Biochemist: An arginine on a loop stands out at this site on the target, a GreA/GreB transcription elongation factor C-terminal domain-containing protein from Alphaproteobacteria. The binder is a nanobody, numbered sequentially rather than by an antibody scheme.

The target is: MTDASRPPIHLIDTEAERLGDLALAAEARLPEAAGLLLREIERAAVHAAESFPQGVVRMGARVDFVDEGTGARRTVELVYPPEADIGAGKLSILSLVGAGLIGLAEGQTIRWPDRSGAERLLKIERVLFGQD

The starting nanobody is: QVQLVESGGGLVQAGGSLRLSCAASGLTFSTYITGWFRQAPGKEREFVAAILADGSTQYADSVKGRFTISRDNSKNTQYLQMNSLKPEDTAVYYCAADRDDIGGSDGSGYYWGQGTQVTVSS

Predicted starting complex, target first:
Amino acid sequence: MTDASRPPIHLIDTEAERLGDLALAAEARLPEAAGLLLREIERAAVHAAESFPQGVVRMGARVDFVDEGTGARRTVELVYPPEADIGAGKLSILSLVGAGLIGLAEGQTIRWPDRSGAERLLKIERVLFGQD
Amino acid sequence: QVQLVESGGGLVQAGGSLRLSCAASGLTFSTYITGWFRQAPGKEREFVAAILADGSTQYADSVKGRFTISRDNSKNTQYLQMNSLKPEDTAVYYCAADRDDIGGSDGSGYYWGQGTQVTVSS
């Protein structure tokens, strides 16, 4: 019911399936992030990989975004949990921020909780996918 | 109000060991990404070690195999065991908890302790 007030998101069909399986498997360990990710998957427009829109966050993308609550600009690479690496800026999809970024397009903003439960706006500035 | 209080720093000879502690109040460590950063004179604060939300640990390359992070949730305290210390490990060490759940290596969006000095003499 609340999804009508959120920007639409877009997922690759095979990624939506894998992310759903991942979130269900992690639900007991990471209930907050897994739950948020499942809600985003349920509302997503799903595409074949070859027709996936440009400038949309997908797994493996590097994402420049702004946390409008603090004004900070950040860059992360969105990865599956075994690939997470704080030193290399690789952010797990099973984090609160990771679950909020997936499927958003450049210029989109989403209202999203931080660890304290307070909401802030995360705005996508740039999405890069591939090694160049 | 969140407070992170480090202890256990000091002067030690190269090859020696130290164990740092950080007790938290105003938040529960087990629900956060928590870790340690350090800042040497004239350098930017750098990532050292973390415990992620799923309980796994990560380390900066410069400390892998020598440092071990751990957490005792019943005491709301995390630890950094530092073995085989080198003069290059000399720094102020900071306890950190990731308020924004980003896990950034630049340290933005964390709660911070006051820091504890570690000095490794050659």

How do they meet?

Structural biologist: Every structure and outcome here is a computational prediction, with no measurement behind it. That arginine, target Arg115, lies against binder Tyr32 and forms a salt bridge with binder Asp101. Target Arg74 meets binder Asp100, Ile102 and Ser108, while target Ile86 meets binder Phe47, Gln58 and Ser105.

Biochemist: What comes of Ile33→Gly in CDR1, Ala53→Leu in CDR2 and Ser105→Thr in CDR3?

Structural biologist: The candidate scores about level with the start, which remains the running best. Leu53 rests more fully on target Leu30, but Gly33 gives up a faint contact with target Ile86, and Thr105 keeps Ile86 while losing neighbouring Gly87. Gains and losses may cancel.

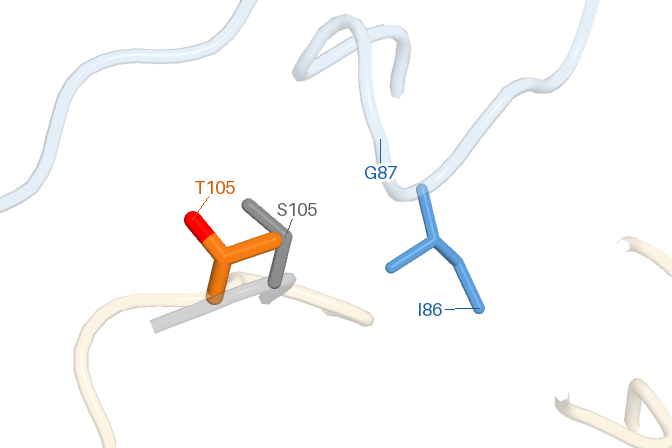
Ser105→Thr beside target Ile86 and Gly87, with the old side chain gray, the new one orange and target residues blue. Only one of the repeated predictions is pictured each time, with dashes for its possible hydrogen bonds; only those that persist from model to model count as bonds in the text.

Biochemist: And Ala53→Pro alone?

Structural biologist: Predicted binding is essentially unchanged, so alanine stays. Proline grazes target Leu30 as alanine does, and brushes target Arg115, apparently adding little useful surface.

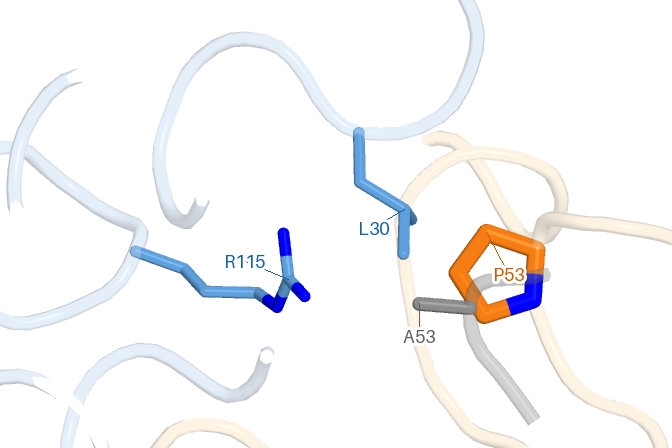
Ala53→Pro near target Leu30 and Arg115.

Biochemist: What about Asp54→Glu with Gln58→Asn, both in CDR2?

Structural biologist: This candidate is predicted to bind better and becomes the running best. Glu54 trades packing on target Leu30 for light contact with it and with Arg29, Pro81 and Ala84. The shorter Asn58 keeps target Asp85 and a hydrogen bond to the Ile86 backbone, losing the bond to Ala84. Binder Leu52 settles onto Ala84 and Ile86, which may help, though neither substitution can be credited separately.

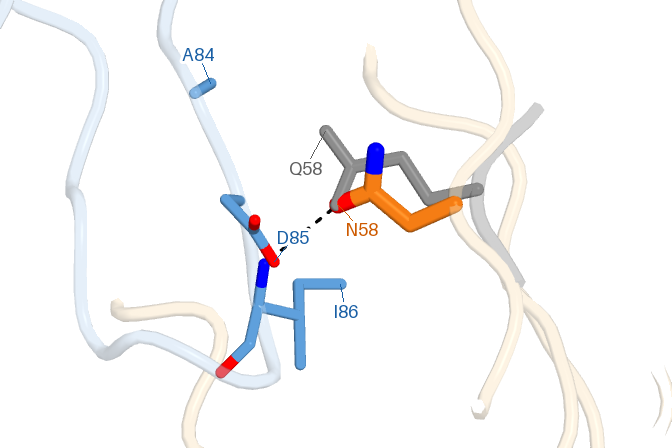
Gln58→Asn with target Ala84, Asp85 and Ile86.

Biochemist: How does Arg99→Gln in CDR3 fare?

Structural biologist: It scores below the running best and is dropped. Arg99 makes a backbone-to-backbone hydrogen bond with target Arg115, whereas glutamine only skims that loop. Binder Asp100 also loses a backbone hydrogen bond to target Arg120, so the side chain at 99 may help position CDR3.

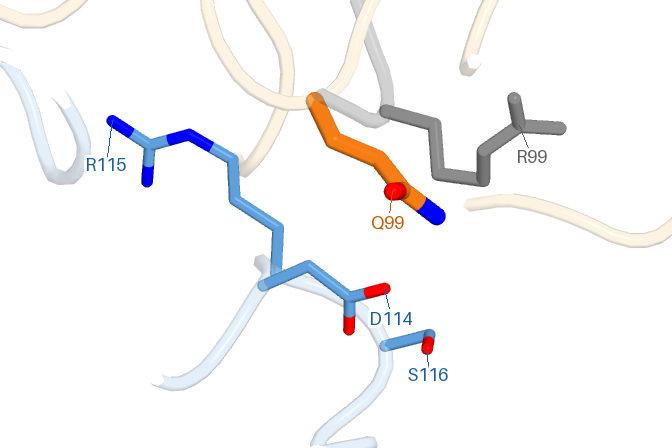
Arg99→Gln beside target Asp114, Arg115 and Ser116.

Biochemist: And Ile102→Glu, further along CDR3?

Structural biologist: Predicted binding is stronger, and Glu102 is carried forward. Isoleucine lies against target Phe65, Arg74 and Val97. Glutamate keeps the latter two and adds salt bridges to target Arg74 and Arg120, while binder Asp100 loses its bridge to Arg74. The spot seems to suit a carbon stem ending in a negative charge.

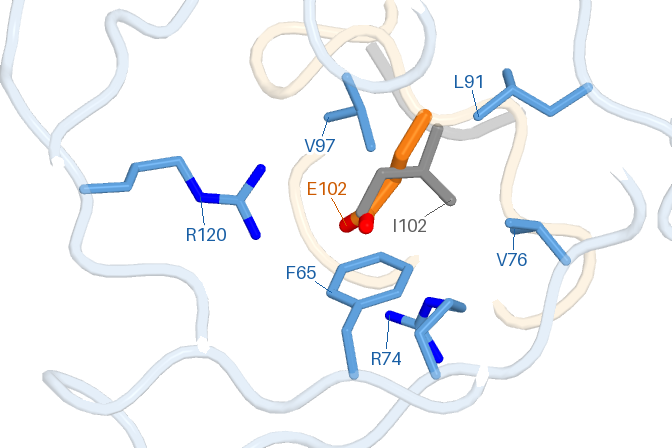
Ile102→Glu among target Phe65, Arg74, Val97 and Arg120.

Biochemist: What happens with Ala53→Ile plus Asp100→Trp in CDR3?

Structural biologist: The pair is far inferior by the score, and neither is kept. Ile53 presses on target Leu30. Trp100 lies on target Ala72 and Arg120, giving up aspartate's salt bridge to that arginine. The nanobody shifts, and its Asp101 loses a backbone bond to target Val97. This candidate cannot tell us which substitution is responsible.

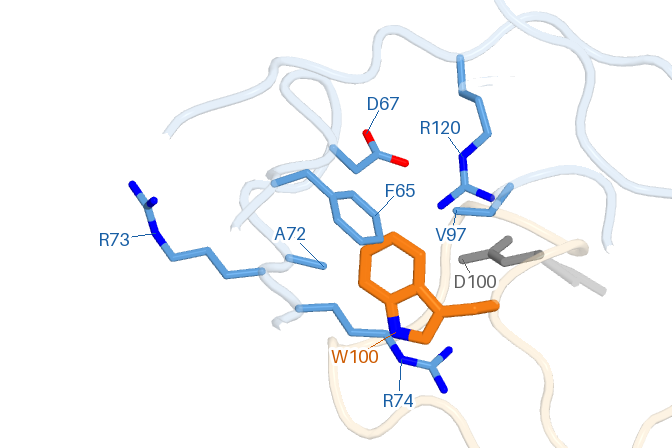
Asp100→Trp near target Asp67, Ala72 and Arg120.

Biochemist: Suppose Thr31→Pro in CDR1 comes with Arg99→Lys and Asp100→Trp?

Structural biologist: That is expected to be a stronger binder, and it becomes the running best. Pro31 and Lys99 preserve backbone hydrogen bonds to target Arg115, although threonine's additional bond goes and position 99 exchanges a salt bridge with target Asp114 for contact with Ser116. Trp100 spreads across target Thr70, Ala72, Asp114 and Arg120. Replacing an acid close to target Asp67 and Asp114 with a broad ring plausibly relieves repulsion, but its share is not isolated.

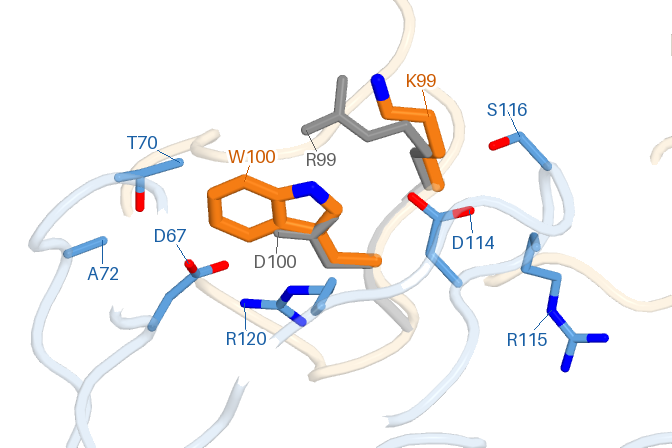
Asp100→Trp and Arg99→Lys with target Thr70, Ala72, Asp114, Arg115 and Arg120.

Biochemist: What does Asp106→Glu in CDR3 do?

Structural biologist: Predicted binding is much weaker, so aspartate stays. Either acid pairs with target Arg74, and glutamate also leans on it. Despite some gains elsewhere, binder Leu52, Lys99 and Trp100 lose contact with target Ala84, Ser116 and Ala72, respectively. The extra length may nudge the whole interface, though the contacts hardly explain so large a drop.

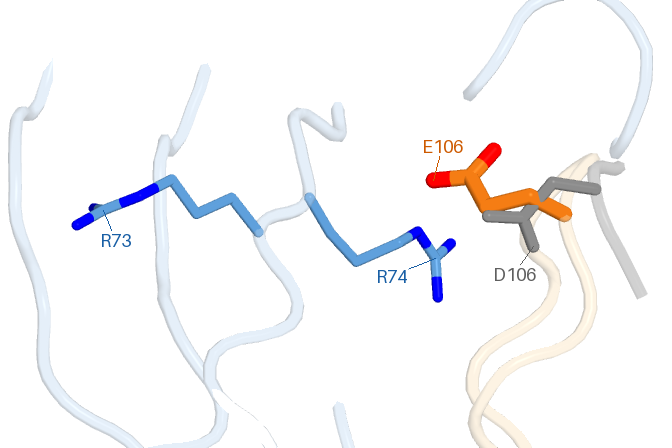
Asp106→Glu beside target Arg73 and Arg74.

Biochemist: And Ala53→Ile by itself?

Structural biologist: It scores far below the running best and is set aside. Isoleucine reaches beyond target Leu30 to Leu94 and Ser95, but binder Pro31 loses its hydrogen bond to target Arg115, and binder Lys99 leaves target Ser116. In this background, the branched side chain may disturb the neighbouring loops.

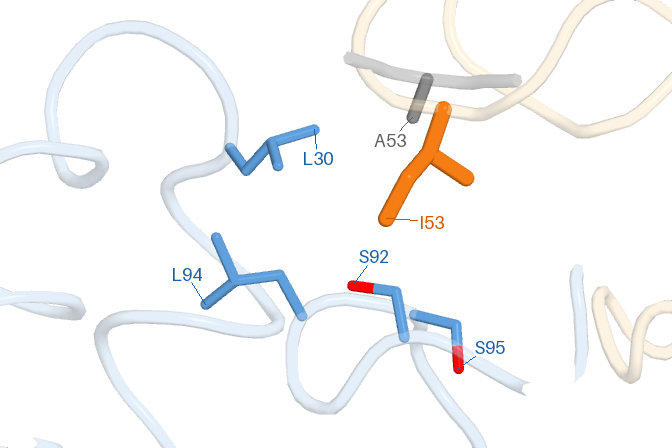
Ala53→Ile with target Leu30, Leu94 and Ser95.

Biochemist: How about Leu52→Phe in CDR2, with Gly104→Ala and Ser105→Ala in CDR3?

Structural biologist: This candidate is superior by the score, and all three are carried forward. Their target partners stay the same: Phe52 covers Ala84 and Ile86, Ala105 meets Ile86, and Ala104 grazes Arg74 and Ile86. Binder Glu54 gains contact with target Arg29. More nonpolar surface around Ile86 is a reasonable explanation for the group's effect.

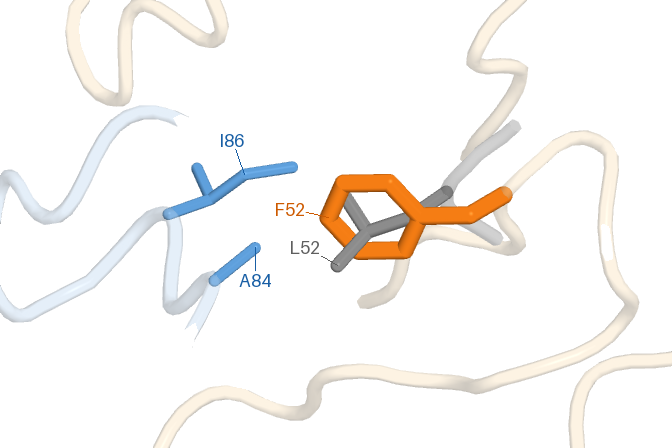
Leu52→Phe beside target Ala84 and Ile86.

Biochemist: What of Ala53→Ile and Ser56→Ile in CDR2, with Ser108→Glu in CDR3?

Structural biologist: They score about the same as the running best, which stands. Ile53 adds target Arg29 to its Leu30 contact. Where neither serine has a steady partner, Ile56 reaches target Pro82 and Glu108 forms a salt bridge with target Arg74. Extra contacts evidently need not strengthen predicted binding.

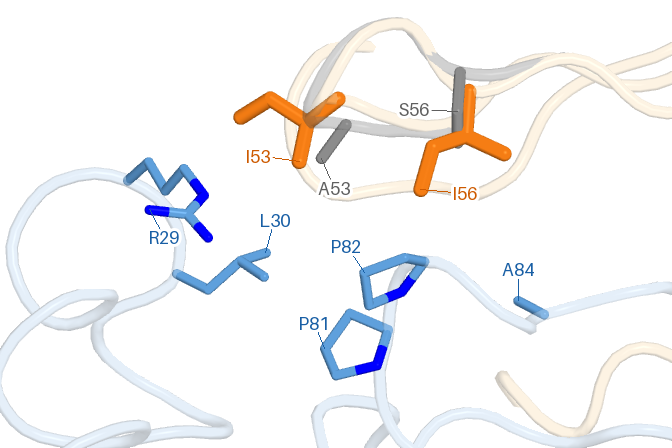
Ala53→Ile and Ser56→Ile near target Arg29, Leu30 and Pro82.

Biochemist: And Asp101→Asn in CDR3?

Structural biologist: It is predicted to bind far worse and is discarded. Aspartate nestles against target Ser95, Leu96 and Arg115, hydrogen bonding to the Leu96 backbone and pairing with the arginine's charge. With asparagine, the nanobody cannot be placed reliably. Since the two are similar in size, the negative charge is probably what matters.

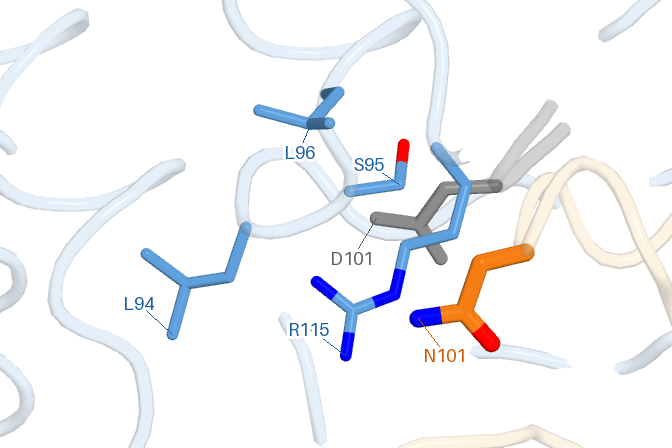
Asp101→Asn with target Ser95, Leu96 and Arg115.

Biochemist: What follows from Tyr32→Phe in CDR1, Asp101→Trp and Ala105→Glu?

Structural biologist: Predicted binding is far weaker, and none is retained. In the running best, Tyr32 and Asp101 hold target Arg115 and Ala105 touches target Ile86; this candidate has no trustworthy arrangement to compare. Losing Asp101 could suffice, given the asparagine result, but the others may contribute.

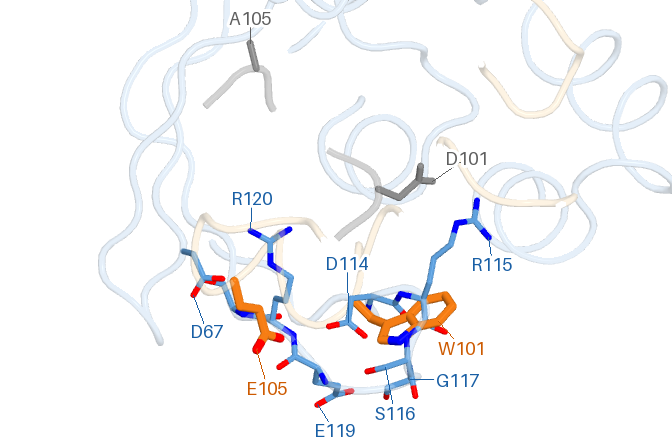
Asp101→Trp and Ala105→Glu, laid onto the earlier design's pose, with target Asp114, Arg115 and Arg120.

Biochemist: What if Asn58→Gln, Lys99→Arg and Trp100→Asp restore those starting residues?

Structural biologist: The candidate scores far below the running best, so they are not adopted. Gln58 matches asparagine's contacts, and Arg99 keeps its backbone bond but loses target Ser116. Asp100 regains the salt bridge to target Arg120, yet sacrifices the ring's broad coverage and puts negative charge beside target Asp114. That fits a preference for tryptophan without proving it.

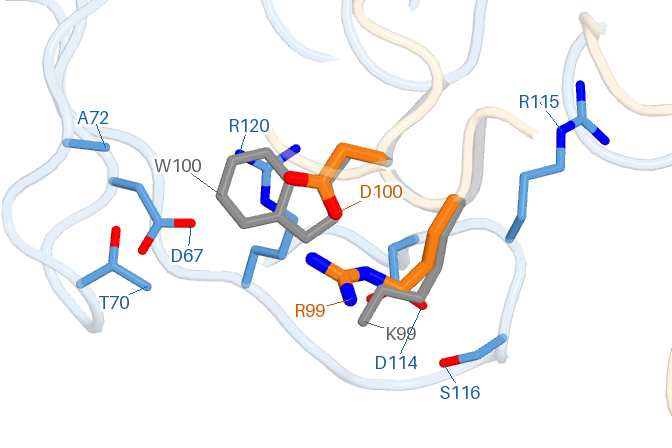
Trp100→Asp and Lys99→Arg near target Asp114, Arg115, Ser116 and Arg120.

Biochemist: And Asn58→Tyr, with Glu102→Asp and Tyr111→Trp in CDR3?

Structural biologist: This is expected to be a much weaker binder, leaving the running best in place. Tyr58 still touches target Asp85 but lacks asparagine's hydrogen bonds to the Ala84 and Ile86 backbone. Asp102 retains the salt bridges while losing packing against target Phe65 and Arg74. Either loss might outweigh Trp111's fuller contact with target Arg115 and Ser116.

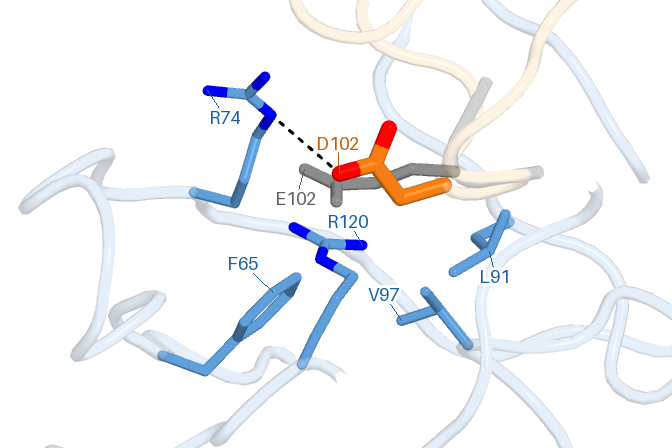
Glu102→Asp among target Phe65, Arg74, Val97 and Arg120.

Biochemist: How does Ala53→Ile do alongside Tyr110→Trp in CDR3?

Structural biologist: Predicted binding hardly moves, and neither is kept. Ile53 meets target Leu30 as alanine does, and Trp110 firms up a marginal contact with target Ile86. The contacts do not settle why Ile53 is tolerated in some combinations and costly in others.

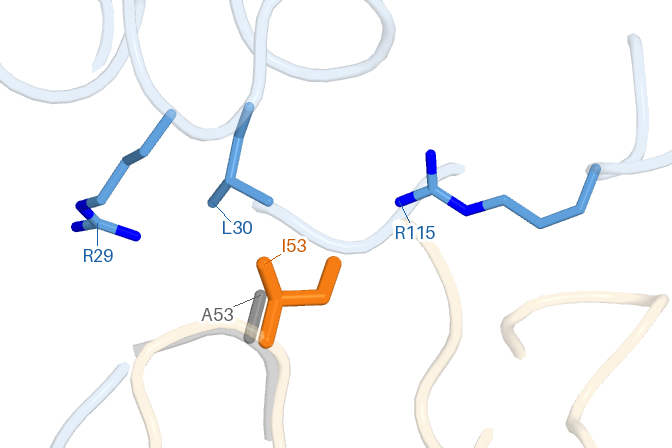
Ala53→Ile near target Arg29, Leu30 and Arg115.

Biochemist: What about Pro31→Val, Glu102→Ala and Ala105→Lys?

Structural biologist: The candidate is inferior by the score and goes no further. Val31 preserves the backbone bond to target Arg115. Ala102 keeps only target Val97, forfeiting the salt bridges, and position 105 moves from target Ile86 to Gly87. Lost charge pairing is a plausible cause, though entangled with the other changes.

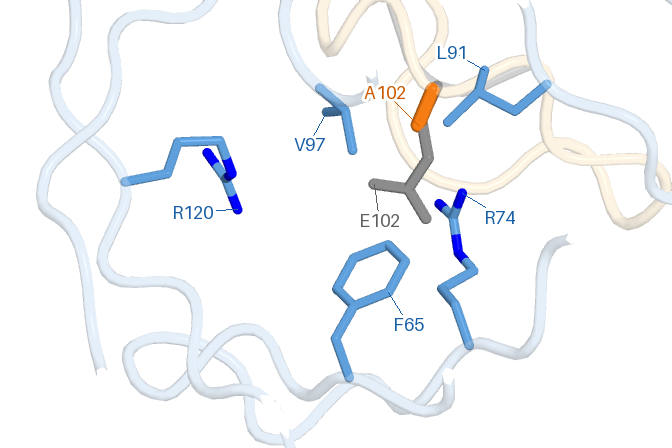
Glu102→Ala with target Arg74, Val97 and Arg120.

Biochemist: And Asn58→Glu, Lys99→Arg and Asp101→Phe?

Structural biologist: It is predicted to bind much worse, and the running best stays. No dependable placement emerges, so the fate of the hydrogen bonds from binder positions 58 and 99 is unknown. Phenylalanine cannot reproduce Asp101's salt bridge to target Arg115, a likely problem shared by the other replacements there.

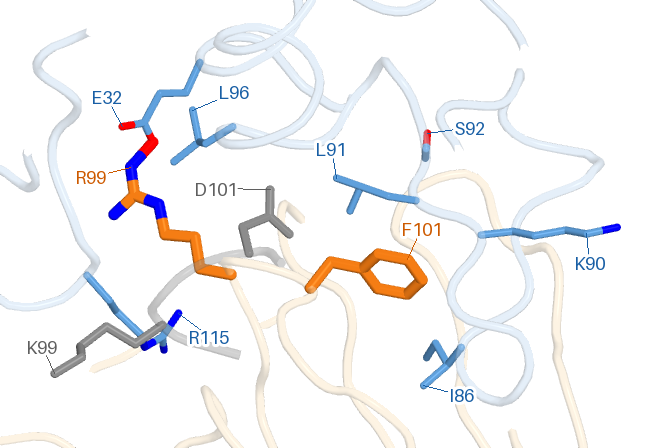
Asp101→Phe and Lys99→Arg with target Ile86, Leu96 and Arg115.

Biochemist: Which design is best overall?

Structural biologist: The one combining Thr31→Pro, Leu52→Phe, Asp54→Glu, Gln58→Asn, Arg99→Lys, Asp100→Trp, Ile102→Glu, Gly104→Ala and Ser105→Ala. It is predicted to bind far better than the start, with a confidently modelled interface.

Its sequence is: QVQLVESGGGLVQAGGSLRLSCAASGLTFSPYITGWFRQAPGKEREFVAAIFAEGSTNYADSVKGRFTISRDNSKNTQYLQMNSLKPEDTAVYYCAADKWDEGAADGSGYYWGQGTQVTVSS

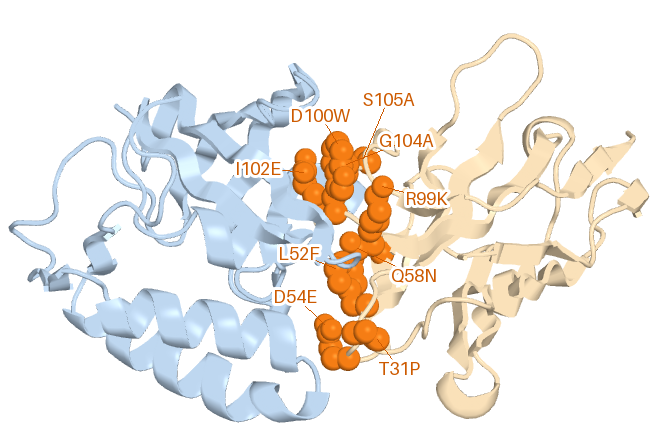
The whole final complex, with the target pale blue, the binder pale orange and side chains that differ from the start as orange spheres.

Biochemist: So what does this target want from a binder?

Structural biologist: The predictions favor precisely placed acids in CDR3: Asp101 for target Arg115 and the Leu96 backbone, and Glu102 for target Arg74 and Arg120, long enough also to lie against Phe65 and Val97. Binder Pro31, Tyr32 and Lys99 complete the hold on Arg115.

On evidence from combined substitutions, they also favor a broad aromatic ring at binder position 100, a small amide at 58 to bond with the target backbone, and nonpolar side chains at 52 and 105, joining framework Phe47 around target Ile86.

They disfavor replacing binder Asp101, lengthening Asp106, putting glutamine at 99 and, less certainly, shortening Glu102 or returning an acid to 100. At 53, alanine is enough: larger side chains bring no predicted gain, and isoleucine can cost a great deal.